Editing a minibinder against an Oxalobacteraceae GTPase

The target is a GTPase from Oxalobacteraceae.

Target sequence: MTAAVRHATPLTLVSGGRAGEREASIAQVLLPEQPSAVILEGLADGNSILADLAEQTSPSFPLQLLRIAPGCLCCSGNLVLRVTLNRLLRHPPARLFISLADATHIEQLRTWLTASPYDVLLAPQADIVVS

Starting binder sequence: GPEKKFVKESIEYVEKNPLPNSIYLVVAKSGLPVIIISKDEPPFEIIPRSKNIEEYAKELAKDLKKEKPDIKVPIVFLDN

Modelled complex:
Amino acid sequence: MTAAVRHATPLTLVSGGRAGEREASIAQVLLPEQPSAVILEGLADGNSILADLAEQTSPSFPLQLLRIAPGCLCCSGNLVLRVTLNRLLRHPPARLFISLADATHIEQLRTWLTASPYDVLLAPQADIVVS
Amino acid sequence: GPEKKFVKESIEYVEKNPLPNSIYLVVAKSGLPVIIISKDEPPFEIIPRSKNIEEYAKELAKDLKKEKPDIKVPIVFLDN
Repeated sequence: MTAAVRHATPLTLVSGGRAGEREASIAQVLLPEQPSAVILEGLADGNSILADLAEQTSPSFPLQLLRIAPGCLCCSGNLVLRVTLNRLLRHPPARLFISLADATHIEQLRTWLTASPYDVLLAPQADIVVS
Repeated sequence: GPEKKFVKESIEYVEKNPLPNSIYLVVAKSGLPVIIISKDEPPFEIIPRSKNIEEYAKELAKDLKKEKPDIKVPIVFLDN
């Protein structure tokens, strides 16, 4: 007998390449029927396709977008990030993507997001690595 | 771009209006984005999926205070 599976929110970490390339890799996998949330580390470089999608009144892809300054994702003590993530997960999206400006922090972030309480709320997926 | 200008103006506003132990939520009158500024953390920009940005900012302020009851969370509306 297979136990019923509670669906944690799929978490995809995205790294490598340039900011726009990471955004494009996420945009390529968005689906109209799956509300997604994306946390983008780093400043917009003038053209942000995900920002454009998120700002549409009737978006083709249901999307929430958070942009944070570089260097913020590794710190579990970041009050604003912690509160914002917890708010998001009270009404979880179908998928969560986190795009890192610098892959150096990726294992610290993964450690934080696989520890309590996120270990039962998020389901890590294979990373997207842009080369 | 207009987005970078609004972030800069939001930071300047907070610098001119210092408040100890605070997190400012700066909301564009256009309804996008919401800029979150504190002295202890780099700024955050949120483009929420909400038709009512003022209500979003109020609920975020409530949750921030719930997590850290001693902070002040002023909500400021600026021209974009």

All structures and outcomes described here are computed predictions of the binding interface, not measurements.

The first mutant carries P48I, in the binder's third strand, where Pro48 has no stable contact with the target. The edit is predicted to boost binding, and this mutant becomes the current lead. Ile48 rests against target Leu66, and the binder shifts so that its Glu45 pairs backbones with target Ala69 and its Ile46 meets target Ile68 and Val80, while a few other contacts lapse. Proline lacks a backbone NH and suits strands poorly, so its removal may help this strand align.

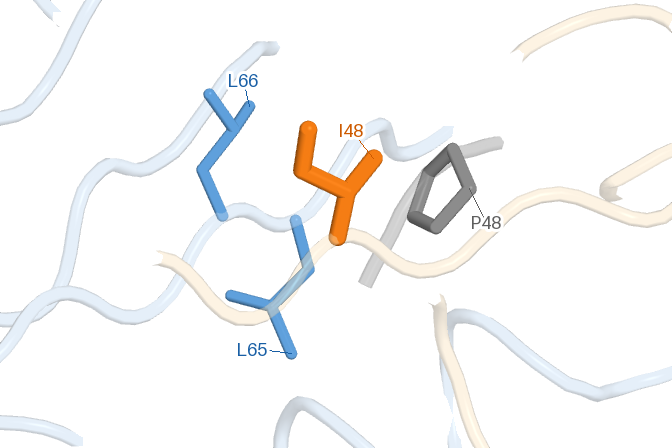
P48I near target Leu65 and Leu66, with the old binder overlaid on the new pose, the old side chain gray, the new one orange and target residues blue. Only one of the repeated predictions is pictured each time, with dashes for its possible hydrogen bonds; some don't hold up in repeat predictions, and the text doesn't count them.

On the same strand, F44H replaces a phenylalanine that touches target Cys72 and Asn78. Predicted binding is about the same, and the edit is dropped. His44 keeps both contacts, reaches target Val80 and hydrogen-bonds to Asn78, suggesting that this partly polar site accepts either ring.

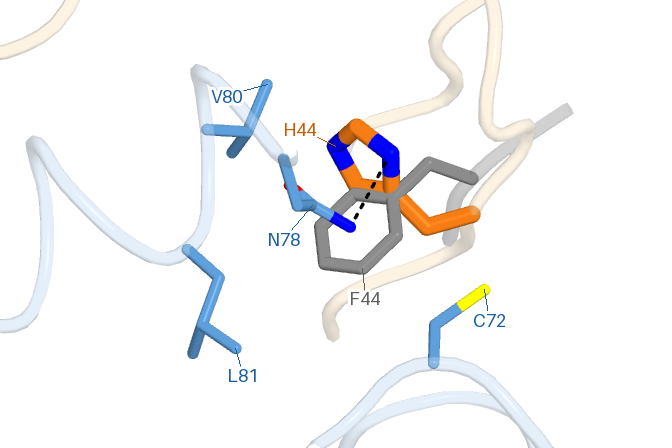
F44H beside target Cys72, Asn78, Val80 and Leu81.

In the binder's first helix, Glu3 forms a salt bridge with target Arg67. E3L is predicted to make little difference and is not kept. Leu3 finds no lasting partner, and the binder shifts its backbone pairing at Glu45 from target Ala69 to Arg67. The salt bridge appears dispensable.

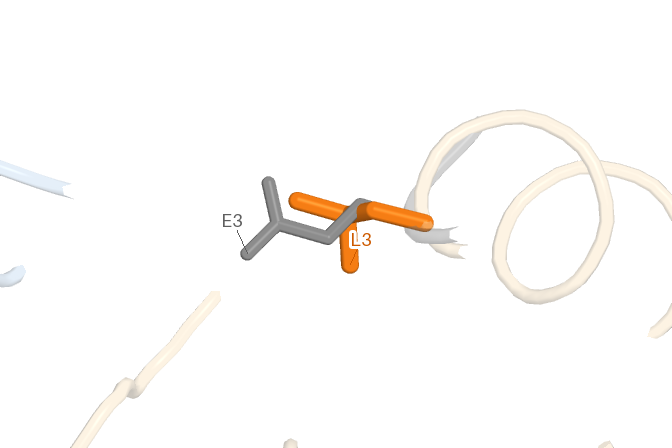
E3L with the old binder overlaid on the new pose and no target residue near enough to draw.

The next mutant combines I47F and R49N. Binder Ile47 pairs backbones with target Arg67, while binder Arg49 lies near that same positive residue and forms a salt bridge with target Glu55. Predicted binding hardly changes, so the current lead stands. In a shifted pose, Phe47 touches target Ala51 and pairs with Leu65, and Asn49 hydrogen-bonds to the backbone of target Thr57. The new contacts may simply offset those lost.

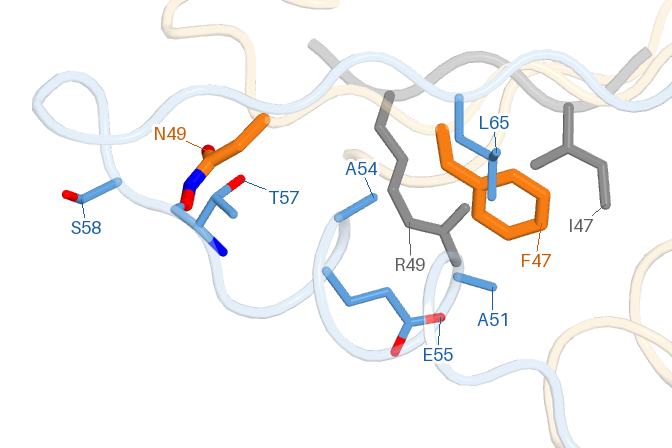
I47F and R49N near target Ala51, Glu55, Thr57 and Leu65, with the old binder overlaid on the new pose.

K68N shortens a binder loop residue that leans on target Leu79. The predicted effect is negligible, and lysine stays. Asn68 only grazes Leu79, so the original contact probably contributes little.

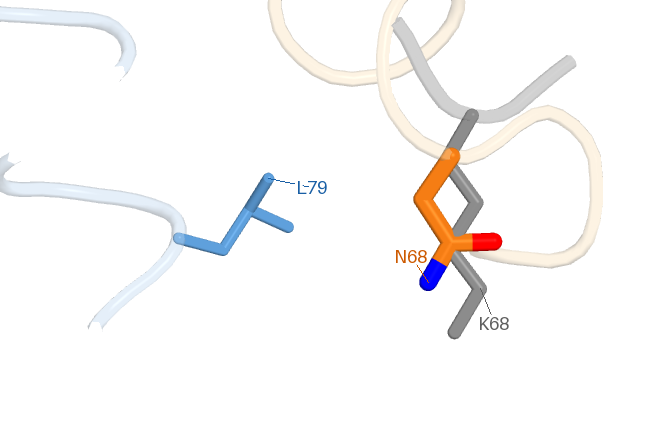
K68N next to target Leu79.

E45M alters the glutamate that lies against target Ala69 and pairs with its backbone. Binding is predicted to hold level, and the edit is set aside. Met45 preserves the pairing and adds contact with target Leu43, apparently too little extra packing to matter.

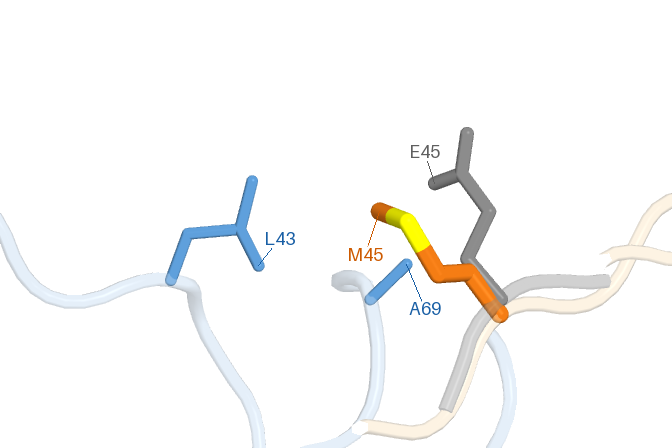
E45M with target Leu43 and Ala69.

In the binder's second helix, D63N replaces an aspartate that forms salt bridges with target Arg87 and Arg90. This is predicted to diminish binding sharply, and Asp63 is retained. Asn63 makes only glancing contact with target Val83 and Arg90. Because asparagine is nearly the same size as aspartate, the lost negative charge is the likely cause.

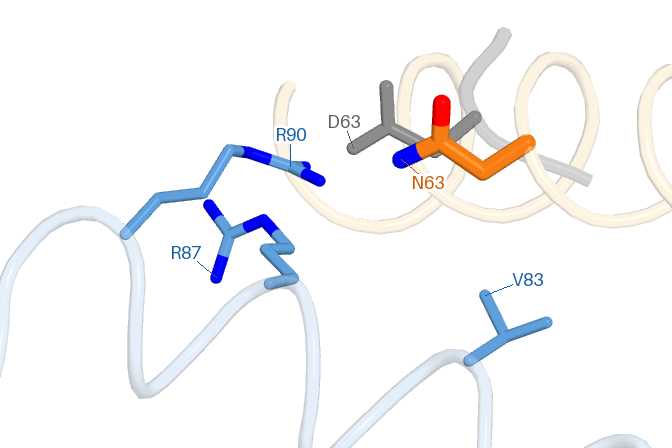
D63N among target Val83, Arg87 and Arg90.

I36G and Y56H come together. Binder Ile36, in the second strand, sits against target Val80, while binder Tyr56 just brushes target Thr84 and Arg87. The pair is predicted to diminish binding and is discarded. Gly36 loses its hold on the target, His56 skims Arg87, and the pose shifts. Lost hydrophobic cover over Val80 is a plausible reason, though neither edit is tested alone.

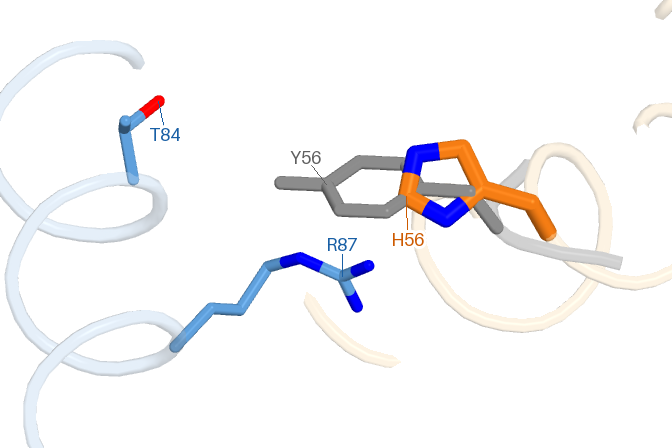
Y56H near target Thr84 and Arg87.

I48V trims the isoleucine that contacts target Leu66. With predicted binding essentially unchanged, Ile48 stays. Val48 has no persistent target contact, which suggests that the earlier gain at this position owes more to removing proline than to touching Leu66.

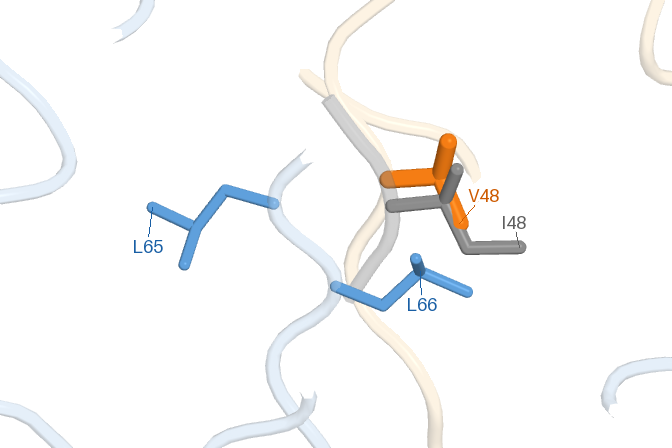
I48V alongside target Leu65 and Leu66.

E59K reverses the charge of a second-helix residue in faint contact with target Arg87. The reversal is predicted to diminish binding, so it is rejected. Although Lys59 has a backbone hydrogen bond to Arg87, a positive side chain is probably unwelcome near the target's arginines.

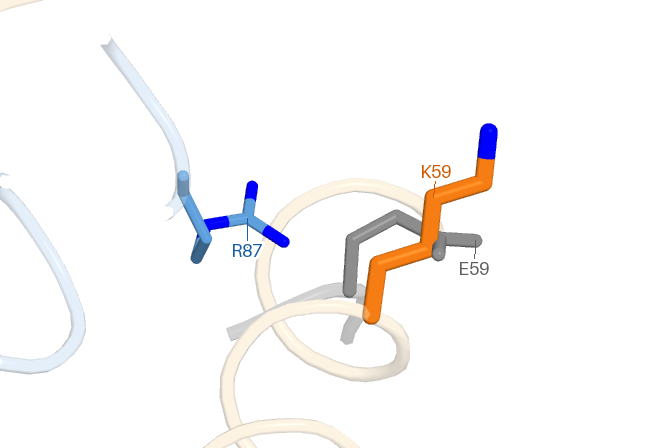
E59K beside target Arg87.

Farther along that helix, binder Glu67 lies against target Leu79 and Val83 and forms a salt bridge with Arg82. E67Q is predicted to diminish binding and is left out. Gln67 keeps both packing contacts but loses the bridge, again pointing to the value of negative charge here.

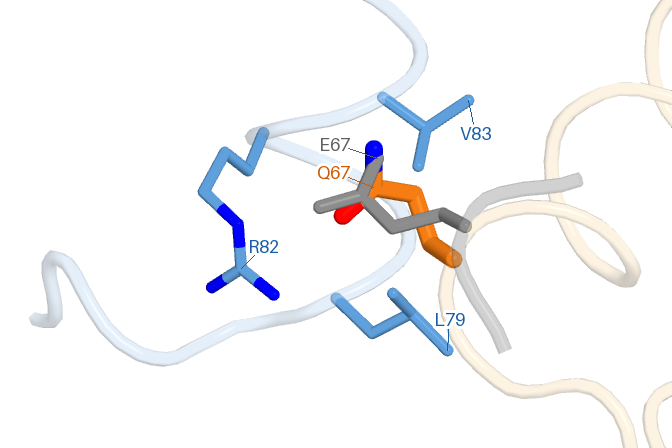
E67Q with target Leu79, Arg82 and Val83.

E45W returns to the strand glutamate paired with target Ala69. Tryptophan is predicted to boost binding, making this mutant the current lead. Trp45 retains the backbone hydrogen bond and spreads over target Leu43, Arg67, Ile68 and Ala69. Its broad, rigid ring probably covers surface that neither glutamate nor methionine can.

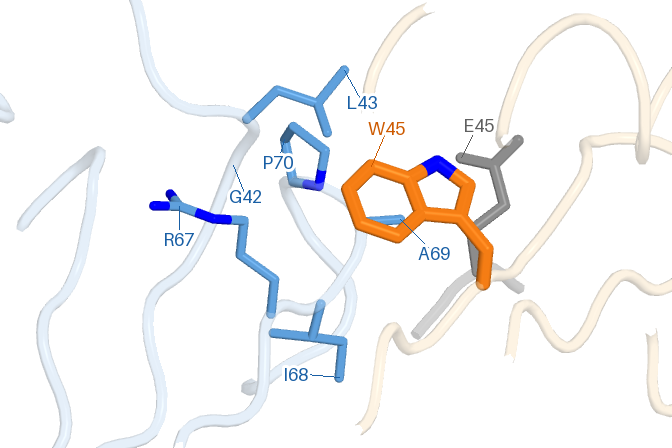
E45W amid target Gly42, Leu43, Arg67, Ile68, Ala69 and Pro70.

D63Q puts a longer, neutral side chain in place of the aspartate bridging target Arg87 and Arg90. It is predicted to diminish binding, and the current lead is unchanged. Gln63 touches target Val83 but forms neither salt bridge, so extra reach seems no substitute for charge.

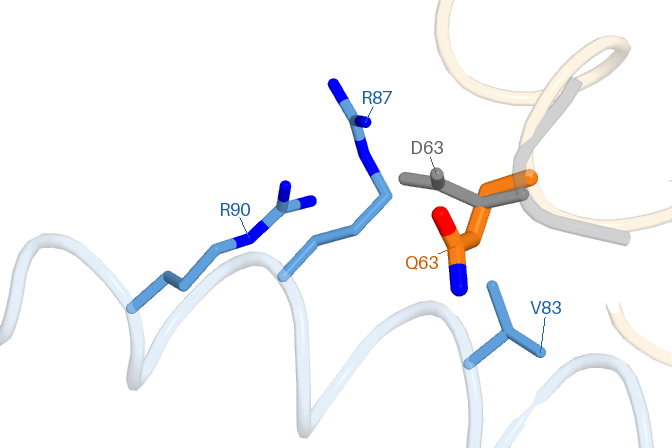
D63Q near target Val83, Arg87 and Arg90.

F44L removes a ring that now contacts target Ile68, Cys72, Asn78 and Val80. The prediction is about even, and Phe44 remains. Leu44 keeps all these neighbors except Asn78, implying that the site does not require an aromatic residue.

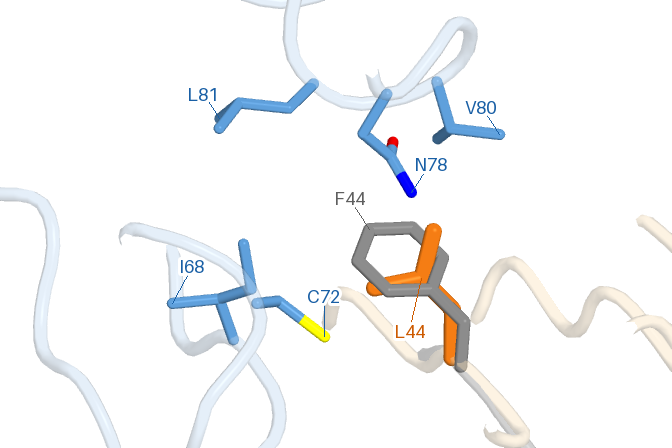
F44L among target Ile68, Cys72, Asn78, Val80 and Leu81.

D63N is now tried with Trp45 present, the aspartate still bridging target Arg87 and Arg90. Once more it is predicted to diminish binding and is dropped. Asn63 only brushes these arginines and target Val83. Binder Glu59 gains a salt bridge to Arg87, perhaps partial compensation, while binder Glu67 loses its bridge to target Arg82.

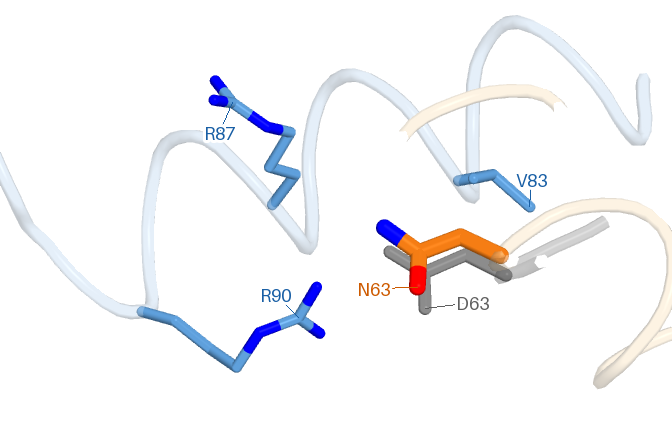
D63N beside target Val83, Arg87 and Arg90.

E3T replaces the first-helix glutamate that bridges to target Arg67. No real change in binding is predicted, and Glu3 stays. Thr3 merely grazes target Leu43. As with leucine, losing this bridge seems to cost little, unlike losing those of the second helix.

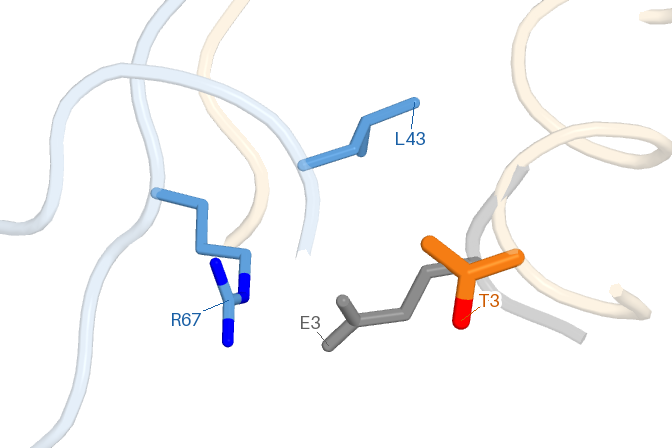
E3T near target Leu43 and Arg67.

Another mutant joins I46M with R49Y. Binder Ile46 contacts target Ile68 and Val80, and binder Arg49 bridges to target Glu55. Together the edits are predicted to boost binding, and both enter the current lead. Met46 keeps its predecessor's contacts and extends to target Leu81 and Thr84. Tyr49 lies against target Ala51, Leu65 and Arg67, pairing backbones with Leu65 and hydrogen-bonding to Arg67. Fuller hydrophobic packing and longer strand pairing could each help, but their shares cannot be separated.

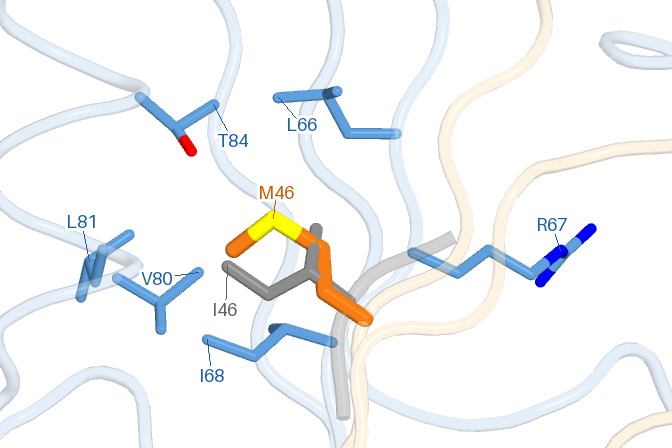
I46M with target Ile68, Val80, Leu81 and Thr84.

W45K exchanges a ring that now covers target Gly42, Leu43 and Arg67 through Pro70 for a flexible, charged chain. The exchange is predicted to diminish binding, so Trp45 is kept. Lys45 retains only the backbone hydrogen bond with target Ala69, supporting the idea that tryptophan's advantage lies in its broad packing.

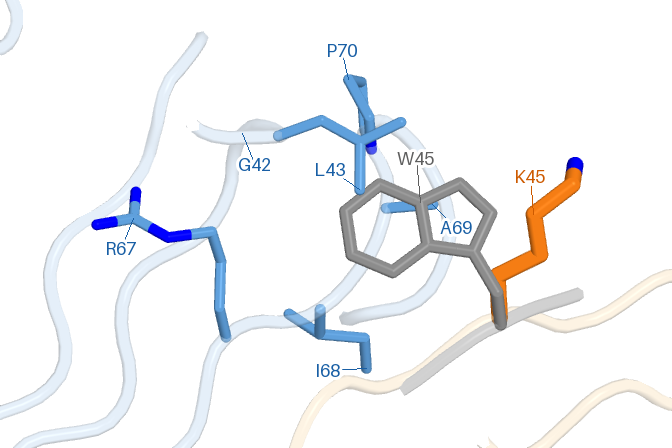
W45K amid target Gly42, Leu43, Arg67, Ile68, Ala69 and Pro70.

The best design overall carries E45W, I46M, P48I and R49Y. It is predicted to bind far better than the starting binder, and its interface is modelled with confidence.

Final binder sequence: GPEKKFVKESIEYVEKNPLPNSIYLVVAKSGLPVIIISKDEPPFWMIIYSKNIEEYAKELAKDLKKEKPDIKVPIVFLDN

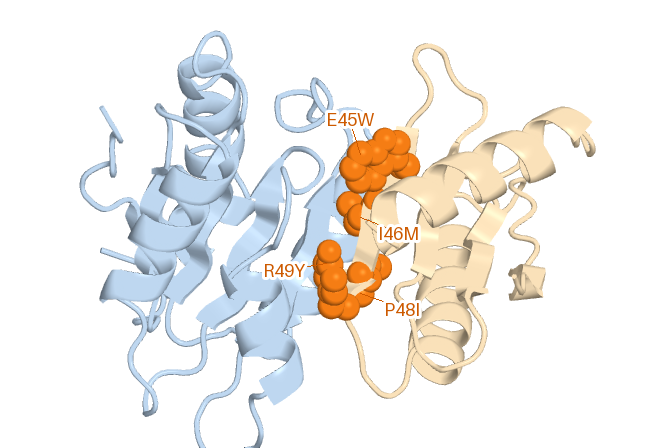
The final complex, with the target pale blue, the binder pale orange and side chains that differ from the start as orange spheres.

The predictions favor a binder whose third strand pairs with the target's backbone, joining binder positions 45, 47 and 49 to target Ala69, Arg67 and Leu65. Position 45 does best with a broad aromatic ring, and Met46 with Tyr49 is favored as a pair. Position 44 accepts phenylalanine, histidine or leucine, and position 48 isoleucine or valine. Nearby, binder Ile23, Ile36 and Leu64 provide hydrophobic cover for target Val80.

On the second helix, the predictions favor acidic side chains, above all binder Asp63 facing target Arg87 and Arg90, along with binder Glu67 facing target Arg82. Binder positions 3 and 68 appear more forgiving. The choices to avoid are neutral amides at 63 or 67, lysine at 45 or 59, proline at 48, and the combination of Gly36 with His56.